# Reshaping an antibody against an archaeal peptidase domain

A tyrosine sits on a strand of our target, a peptidase A2 domain-containing protein from unclassified Candidatus Altiarchaeales. Around it lie hydrophobic side chains and aspartate-bearing loops, all facing an antibody Fv.

Target: MSEAKMEFDYIDNVPIIRATVTNKDKEMSIYFFVDSGADITMIPISAAKRLGFTKWDNKLLFAEGVGGGKIPYFIRKVNISVGNKKFESEIACALSDDVPFLFGRKSFNGTICFNEKRKKIIFNE

Starting antibody: VH: EVQLQQSGAELVKPGASVKLSCTASGFPIPYLQMHWVKQRPEKGLEWIGRINPQTGATKYDPKFQDKATITADTSSNTAYLQLSSLTSEDTAVYYCAGFMPPPKQYWGQGTTLTVSS VL: DIQMTQSPASLSASVGETVTITCRASGNIGNRLAWYQQKQGKSPQLLVYNANKLADGVPSRFSGSGSGTQYSLKINSLQPEDFGSYYCQHDLNGFITFGGGTKLEIK

Predicted complex (target, then binder):
């Protein structure tokens, strides 16, 4: 009965998924843009704080933003649930609320397929 | 079809407050950053601020920091703009807009607010 | 806060002409520049983003260019439906600022 793959419809031609992100006793239901060009899943600082990530050191990492700007972030481990699949992932917690919620390719250890004809995102382990 | 439907025209007295609404149909607002834009007659567009409905996080143009309060209610699929201490300078059309990547934008039809004694 | 200076404020042109509208930012905005069209009594519509990329459904007679602090919108072979107001906009650091607008009128 459990399929190795899951399909999600695009929303208005955009690959968006709903995922539950959990850290300890804190969780959020989050709509992510699934971005094949993003390595690491990214959330804004306000979402990171709701998940309990309220402290970080000053040894920050930086990602390239659109237009060449730098986005400081720190990494944390979370549990992610997408459909019936659950997995642990490292995520980037951006020090800004001016970033989108991006689901990056390294969060899922499997295949993510963008079917533009069917307007579906397919997750296959 | 995806639409943002704004509340109807308002006529209010100086000193009052008003709450304008913007309801999405065809998609849930958590997919969007919800923006509010002011346009006075024969004037340009002025950005008021935005909210991320997933987190409640807001950002405002400093000119509107003490004038405007933006909220969202995901259960009613509605974003709100509250304007306080109204003056004649607040007479304008107010637009809501939903932005998401890649750049897709949805604009409401505008709400006319008239502040008159 | 980065200001946007848009010129000209108004412009008269005939159908078939080519026009250029310019926008100057008070600081480097890193190509975070958009152009909007607003027809009388209607909501704004996105035309160009990231300085030079056309939004979906926008005719190829529109083009954006520029970098740093200087940006232009060019409209080739004006059509009757192109008359209206045009605004540049940046969103650097999550703040949105519009230019003062250019009203494009039929000559």
């Amino acid at each position: 009965m459990s399929e190795a793959k899951m399909e999600f419809d695009y929303i208005d031609n955009v690959p968006i998924i709903r995922a539950t992100v959990t850290n300890k006793d804190k969780e959020m239901s989050i709509y992510f843009f699934v971005d094949s060009g993003a390595d690491i899943t990214m959330i804004p600082i306000s979402a990171a704080k709701r998940l309990g990530f309220t402290k970080w050191d000053n040894k920050l990492l930086f990602a390239e933003g659109v237009g060449g700007g730098k986005i400081p972030y720190f990494i944390r481990k979370v549990n992610i649930s997408v459909g019936n699949k659950k997995f642990e992932s490292e995520i980037a917690c951006a020090l800004s609320d001016d970033v989108p919620f991006l689901f990056g390719r390294k969060s899922f250890n499997g295949t993510i397929c963008f079917n533009e004809k069917r307007k579906k995102i397919i997750f296959n382990e | 079809e995806v639409q943002l439907q704004q509340s109807g025209a308002e006529l209010v007295k100086p000193g009052a407050s008003v709450k304008l609404s913007c309801t999405a149909s065809g998609f849930p607002i958590p997919y969007l950053q919800m923006h509010w834009v002011k346009q006075r007659p024969e004037k340009g567009l002025e950005w008021i601020g935005r909210i991320n409905p997933q987190t409640g996080a807001t950002k405002y143009d400093p000119k509107f920091q003490d004038k405007a309060t933006i909220t969202a209610d995901t259960s009613s699929n509605t974003a709100y703009l509250q304007l306080s201490s109204l003056t004649s300078e607040d007479t304008a059309v107010y637009y809501c807009a939903g932005f998401m990547p890649p750049p897709k934008q949805y604009w409401g039809q505008g709400t006319t607010l008239t502040v008159s004694s | 806060d980065i200001q946007m200076t848009q010129s000209p404020a108004s412009l008269s042109a005939s159908v078939g002409e080519t026009v250029t509208i310019t926008c100057r930012a008070s600081g480097n905005i890193g190509n975070r520049l958009a152009w909007y069209q607003q027809k009388q009594g209607k909501s704004p519509q996105l035309l160009v983003y990231n300085a030079n990329k056309l939004a979906d459904g926008v005719p190829s007679r529109f083009s954006g260019s520029g970098s740093g602090t200087q940006y232009s919108l060019k409209i080739n072979s004006l059509q009757p439906e192109d008359f209206g107001s045009y605004y540049c906009q940046h969103d650097l650091n999550g703040f949105i600022t519009f230019g003062g607008g250019t009203k494009l009128e039929i000559k």

Every structure and binding outcome here is computed, not measured. Antibody residues are marked HC (heavy chain) or LC (light chain) and numbered sequentially along each chain; unmarked residues belong to the target.

## 1. HC N52Q + HC Y106M

HC Asn52, in CDR-H2, only grazes the target's Phe101, while HC Tyr106, in CDR-H3, hydrogen-bonds to Asp12. In simulations, this variant is predicted to bind more favorably than the starting antibody, and it becomes the current lead.

HC Gln52 rests against Phe101, whereas HC Met106 gives up the hydrogen bond. Glutamine's extra reach may help, though the edits aren't tested separately.

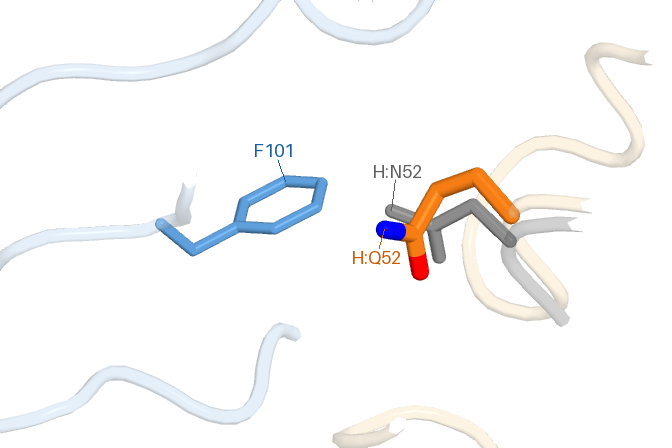
HC N52Q beside Phe101, with the old side chain gray, the new one orange and target residues blue. The close-ups each come from a single predicted structure, whose polar contacts are dashed; some don't hold up in repeat predictions, and the text doesn't count them.

## 2. HC R50I + HC P102L

HC Arg50 forms a salt bridge with Asp98, and HC Pro102 lies against Phe33. By the model's reckoning, this variant is a weaker binder than the current lead.

HC Leu102 touches both Val14 and Phe33, but HC Ile50 finds no lasting contact. Taking a polar partner away from Asp98 is one plausible cost.

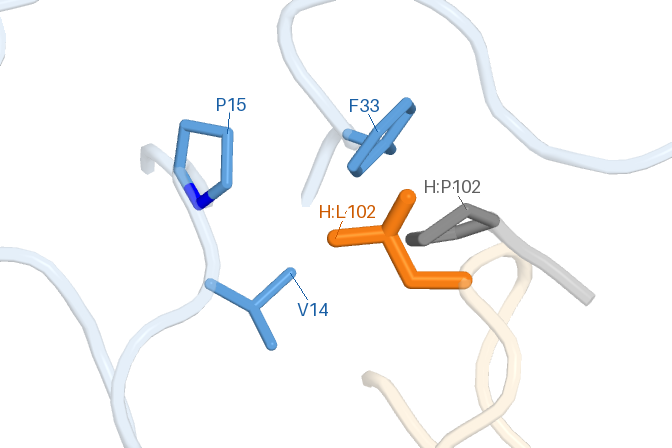
HC P102L with Val14, Pro15 and Phe33.

## 3. HC Q54E

HC Gln54 contacts Ile30 and Phe101 and hydrogen-bonds to the backbone of the target's Tyr31. The variant's predicted hold is about unchanged, so the edit is set aside.

HC Glu54 trades those contacts for Met28 and a bond from its own backbone to the target's Arg50. The exchange seems roughly even.

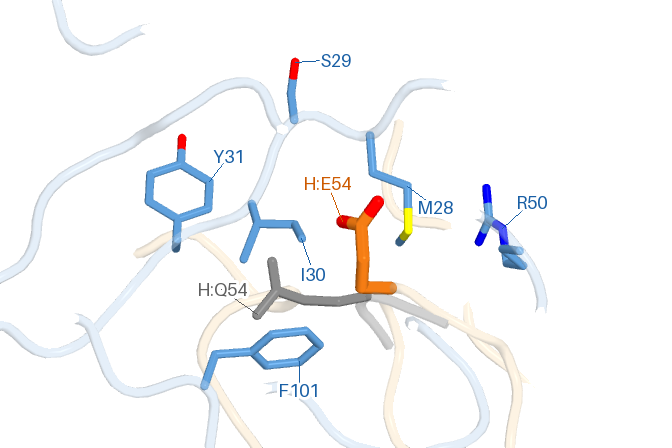
HC Q54E near Met28, Ile30, Tyr31, Arg50 and Phe101.

## 4. HC P28V

HC Pro28, in CDR-H1, leans on the target's Tyr31. Modelled binding is judged about equivalent to the current lead's, and the proline stays.

HC Val28 makes no consistent contact. Meanwhile, HC Gln52 moves from Phe101 to the backbone of Asp97 and Val99, where new hydrogen bonds may compensate.

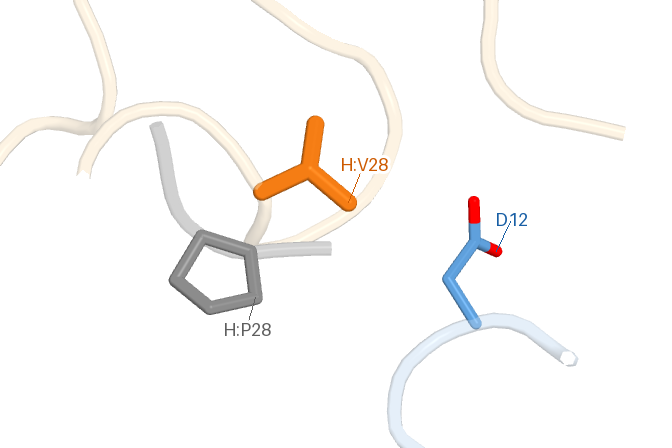
HC P28V near Asp12, with the old binder overlaid on the new pose.

## 5. HC P28L + HC P30L

Both prolines touch the target's Tyr31. This interface is predicted to bind better, and both edits enter the current lead.

The leucines keep contact with that tyrosine, HC Tyr31 gains Ile11, and HC Gln52 again switches to backbone bonds. Longer, more flexible hydrophobic side chains may fit the aromatic ring better, though neither edit can claim the gain alone.

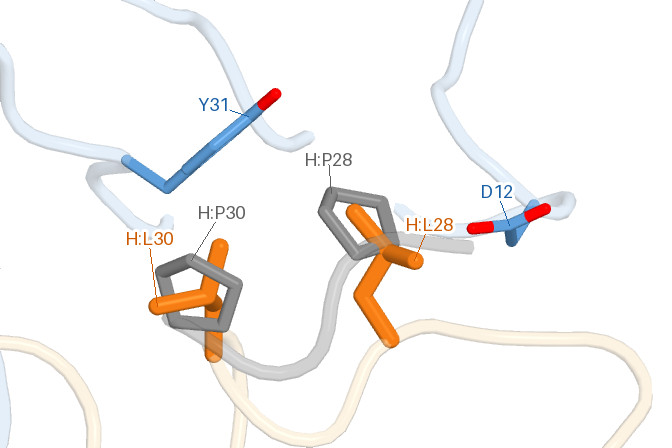
HC P28L and HC P30L with Asp12 and Tyr31.

## 6. HC Y31N

HC Tyr31 spans the target's Ile11, Ile16 and Tyr31. The computed interaction is weakened relative to the current lead.

HC Asn31 keeps the latter two and hydrogen-bonds to Asp12, but loses Ile11. A small amide probably covers this hydrophobic patch less well than a ring does.

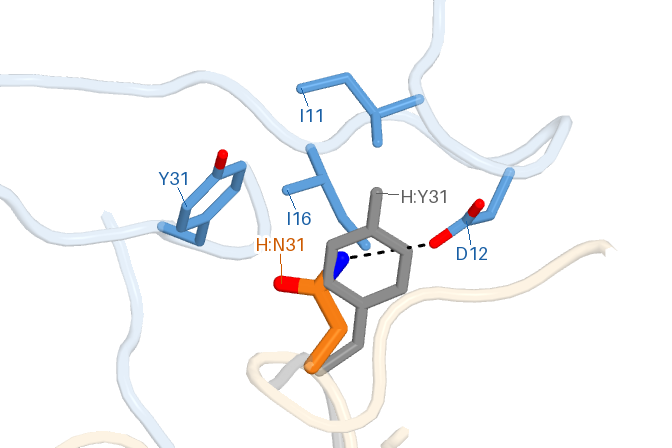
HC Y31N among Ile11, Asp12, Ile16 and Tyr31.

## 7. HC L28Y + HC T55I

HC Leu28 touches the target's Tyr31. HC Thr55 nestles against Ser46 and Ala47 on a helix, hydrogen-bonding to Ser46 and, through its backbone, to the target's Arg50. In simulations, the variant is predicted to bind less favorably than the current lead.

HC Tyr28 keeps the tyrosine contact. HC Ile55 reaches further, to Pro44, Asp97 and Phe101, but makes neither hydrogen bond, which may outweigh the added packing.

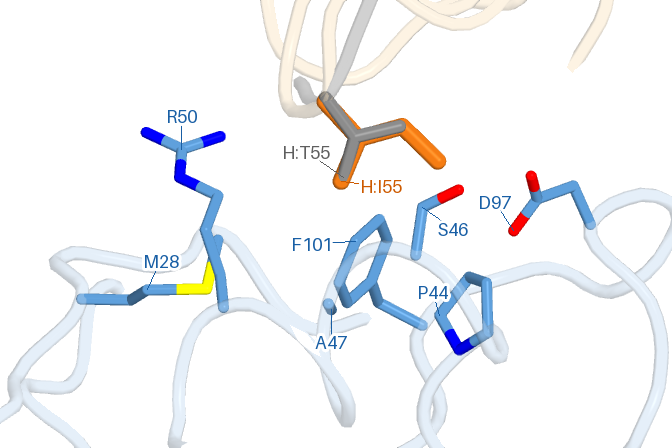
HC T55I near Pro44, Ser46, Ala47, Arg50, Asp97 and Phe101.

## 8. HC Y31T + LC G94Q

HC Tyr31 covers its three-residue patch, while LC Gly94, in CDR-L3, just brushes Asp98. The model rates this variant a much weaker binder than the current lead.

HC Thr31 retains only Ile16. LC Gln94 bonds to the Asp97 backbone and touches Asp98, but HC Lys59 loses its salt bridge there. Removing the ring likely contributes, as in variant 6.

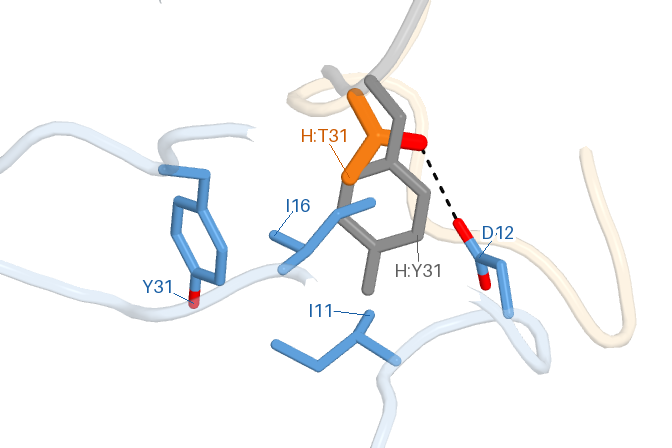
HC Y31T with Ile11, Asp12, Ile16 and Tyr31.

## 9. HC Q33N + HC P101R

HC Gln33 skims Asp97 and Asp98, and HC Pro101 sits against Phe33 and Pro100. The variant's predicted hold is far weaker than the current lead's.

HC Asn33 remains marginal, and HC Arg101 has no stable partner. A long, charged side chain seems poorly suited to the nonpolar spot that proline fills.

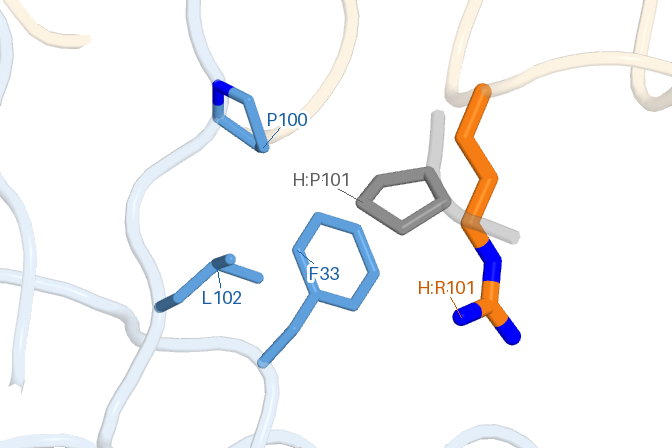
HC P101R with Phe33, Pro100 and Leu102.

## 10. HC R50N + LC G94Y

HC Arg50 touches Asp97 and pairs with Asp98, which LC Gly94 hardly reaches. Modelled binding comes out about equivalent, leaving the current lead in place.

HC Asn50 hydrogen-bonds to Asp98, HC Gln33 gains bonds to Asp98 and the Asp97 backbone, and LC Tyr94 meets Ser96. Together with variant 2, this suggests that neutral polar partners can substitute for this salt bridge.

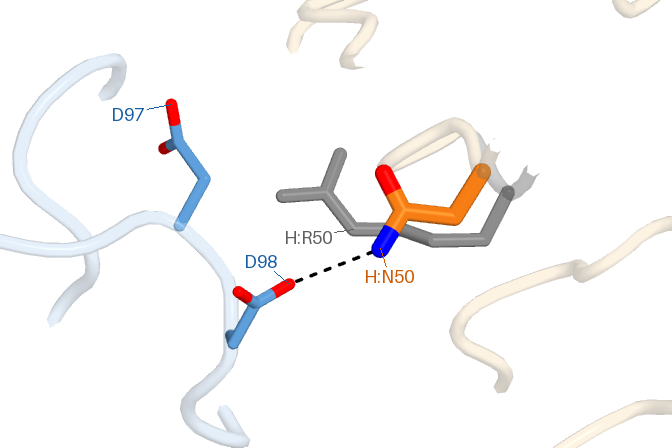
HC R50N beside Asp97 and Asp98.

## 11. HC M106Y

HC Met106 has no persistent target contact, and this edit restores the original tyrosine. The interface is predicted to bind better, making this variant the current lead.

HC Tyr106 recovers its hydrogen bond to Asp12, which methionine cannot supply, and HC Gln52 returns to Phe101. In hindsight, variant 1 may have gained despite its methionine.

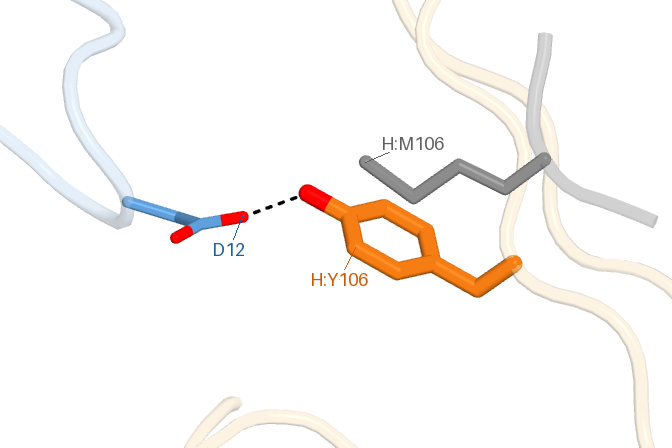
HC M106Y beside Asp12.

## 12. HC L30V + LC N50L

HC Leu30 contacts the target's Tyr31, while LC Asn50, in CDR-L2, lightly touches Val66 and Gly67. The computed interaction is roughly preserved, and neither edit is kept.

HC Val30 still reaches the tyrosine, and LC Leu50 settles against Val66. Both swaps may be tolerated, or their effects may cancel.

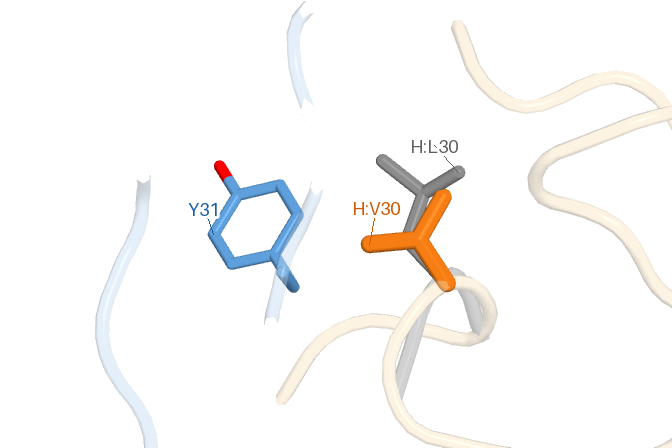
HC L30V beside Tyr31.

## 13. HC Q52Y + HC A57V

HC Gln52 rests on Phe101, and HC Ala57 on Asp97. In simulations, this variant is predicted to bind far less favorably than the current lead.

HC Tyr52 leaves Phe101 and joins HC Val57 against Asp97. Two bulkier groups might crowd the aspartate, but the contacts alone don't explain so large a drop.

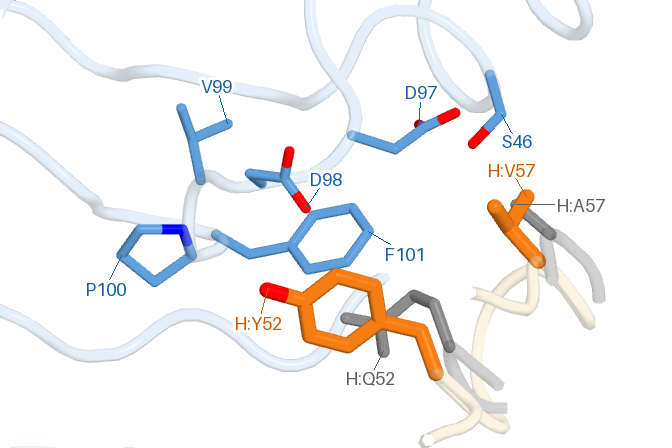
HC Q52Y and HC A57V near Asp97, Asp98 and Phe101.

## 14. HC Y31G + HC Q52M

HC Tyr31 lies across Ile11, Ile16 and the target's Tyr31, and HC Gln52 touches Phe101. By the model's reckoning, the variant is a much weaker binder than the current lead.

HC Met52 contacts Pro44, Asp97 and Phe101, but HC Gly31 scarcely reaches the target's tyrosine. The vacated hydrophobic patch is the likelier cause, given variant 6.

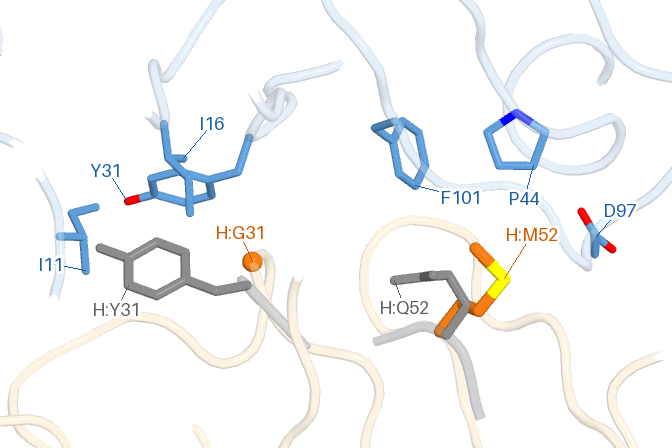
HC Y31G and HC Q52M with Ile11, Ile16, Tyr31, Pro44, Asp97 and Phe101.

## 15. HC T55S + HC K104R

HC Thr55 hydrogen-bonds to Ser46 and the target's Arg50. HC Lys104 touches Val14 and engages Asp12 through both a salt bridge and a bond to its backbone. The variant's predicted hold is far weaker than the current lead's.

HC Ser55 keeps a hydroxyl yet loses both bonds, contacting only Phe101. HC Arg104 retains Val14 and the salt bridge but drops the backbone bond. Exact geometry appears to matter, though the blame can't be divided.

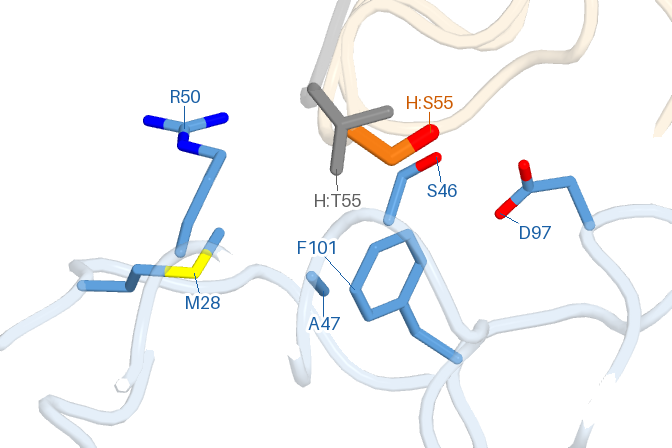
HC T55S near Ser46, Ala47, Arg50 and Phe101.

## What the predictions favor

Variant 11 is the best overall, with far better predicted binding than the start. It carries HC P28L + HC P30L + HC N52Q.

Final antibody: VH: EVQLQQSGAELVKPGASVKLSCTASGFLILYLQMHWVKQRPEKGLEWIGRIQPQTGATKYDPKFQDKATITADTSSNTAYLQLSSLTSEDTAVYYCAGFMPPPKQYWGQGTTLTVSS VL: DIQMTQSPASLSASVGETVTITCRASGNIGNRLAWYQQKQGKSPQLLVYNANKLADGVPSRFSGSGSGTQYSLKINSLQPEDFGSYYCQHDLNGFITFGGGTKLEIK

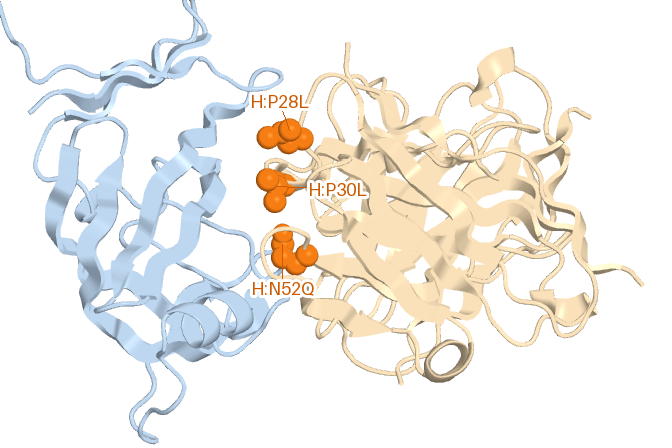
The final complex, with the target pale blue, the antibody pale orange and the changed side chains as orange spheres.

The predictions favor hydrophobic cover around the target's Tyr31: leucines at HC 28 and HC 30, and a tyrosine at HC 31 that also reaches Ile11 and Ile16. Compact prolines at HC 101 and HC 102 suit Phe33, while glutamine at HC 52 meets Phe101.

The polar sites call for well-placed partners. Asp12 takes HC Lys104 and HC Tyr106, Ser46 takes HC Thr55, and Asp98 takes HC Lys59 plus a charged or hydrogen-bonding side chain at HC 50.

Avoid shrinking HC Tyr31. With less certainty, since these edits come in pairs, also avoid a charge at HC 101, added bulk at both HC 52 and HC 57, and replacements that forfeit the polar contacts of HC 50, HC 55 or HC 104.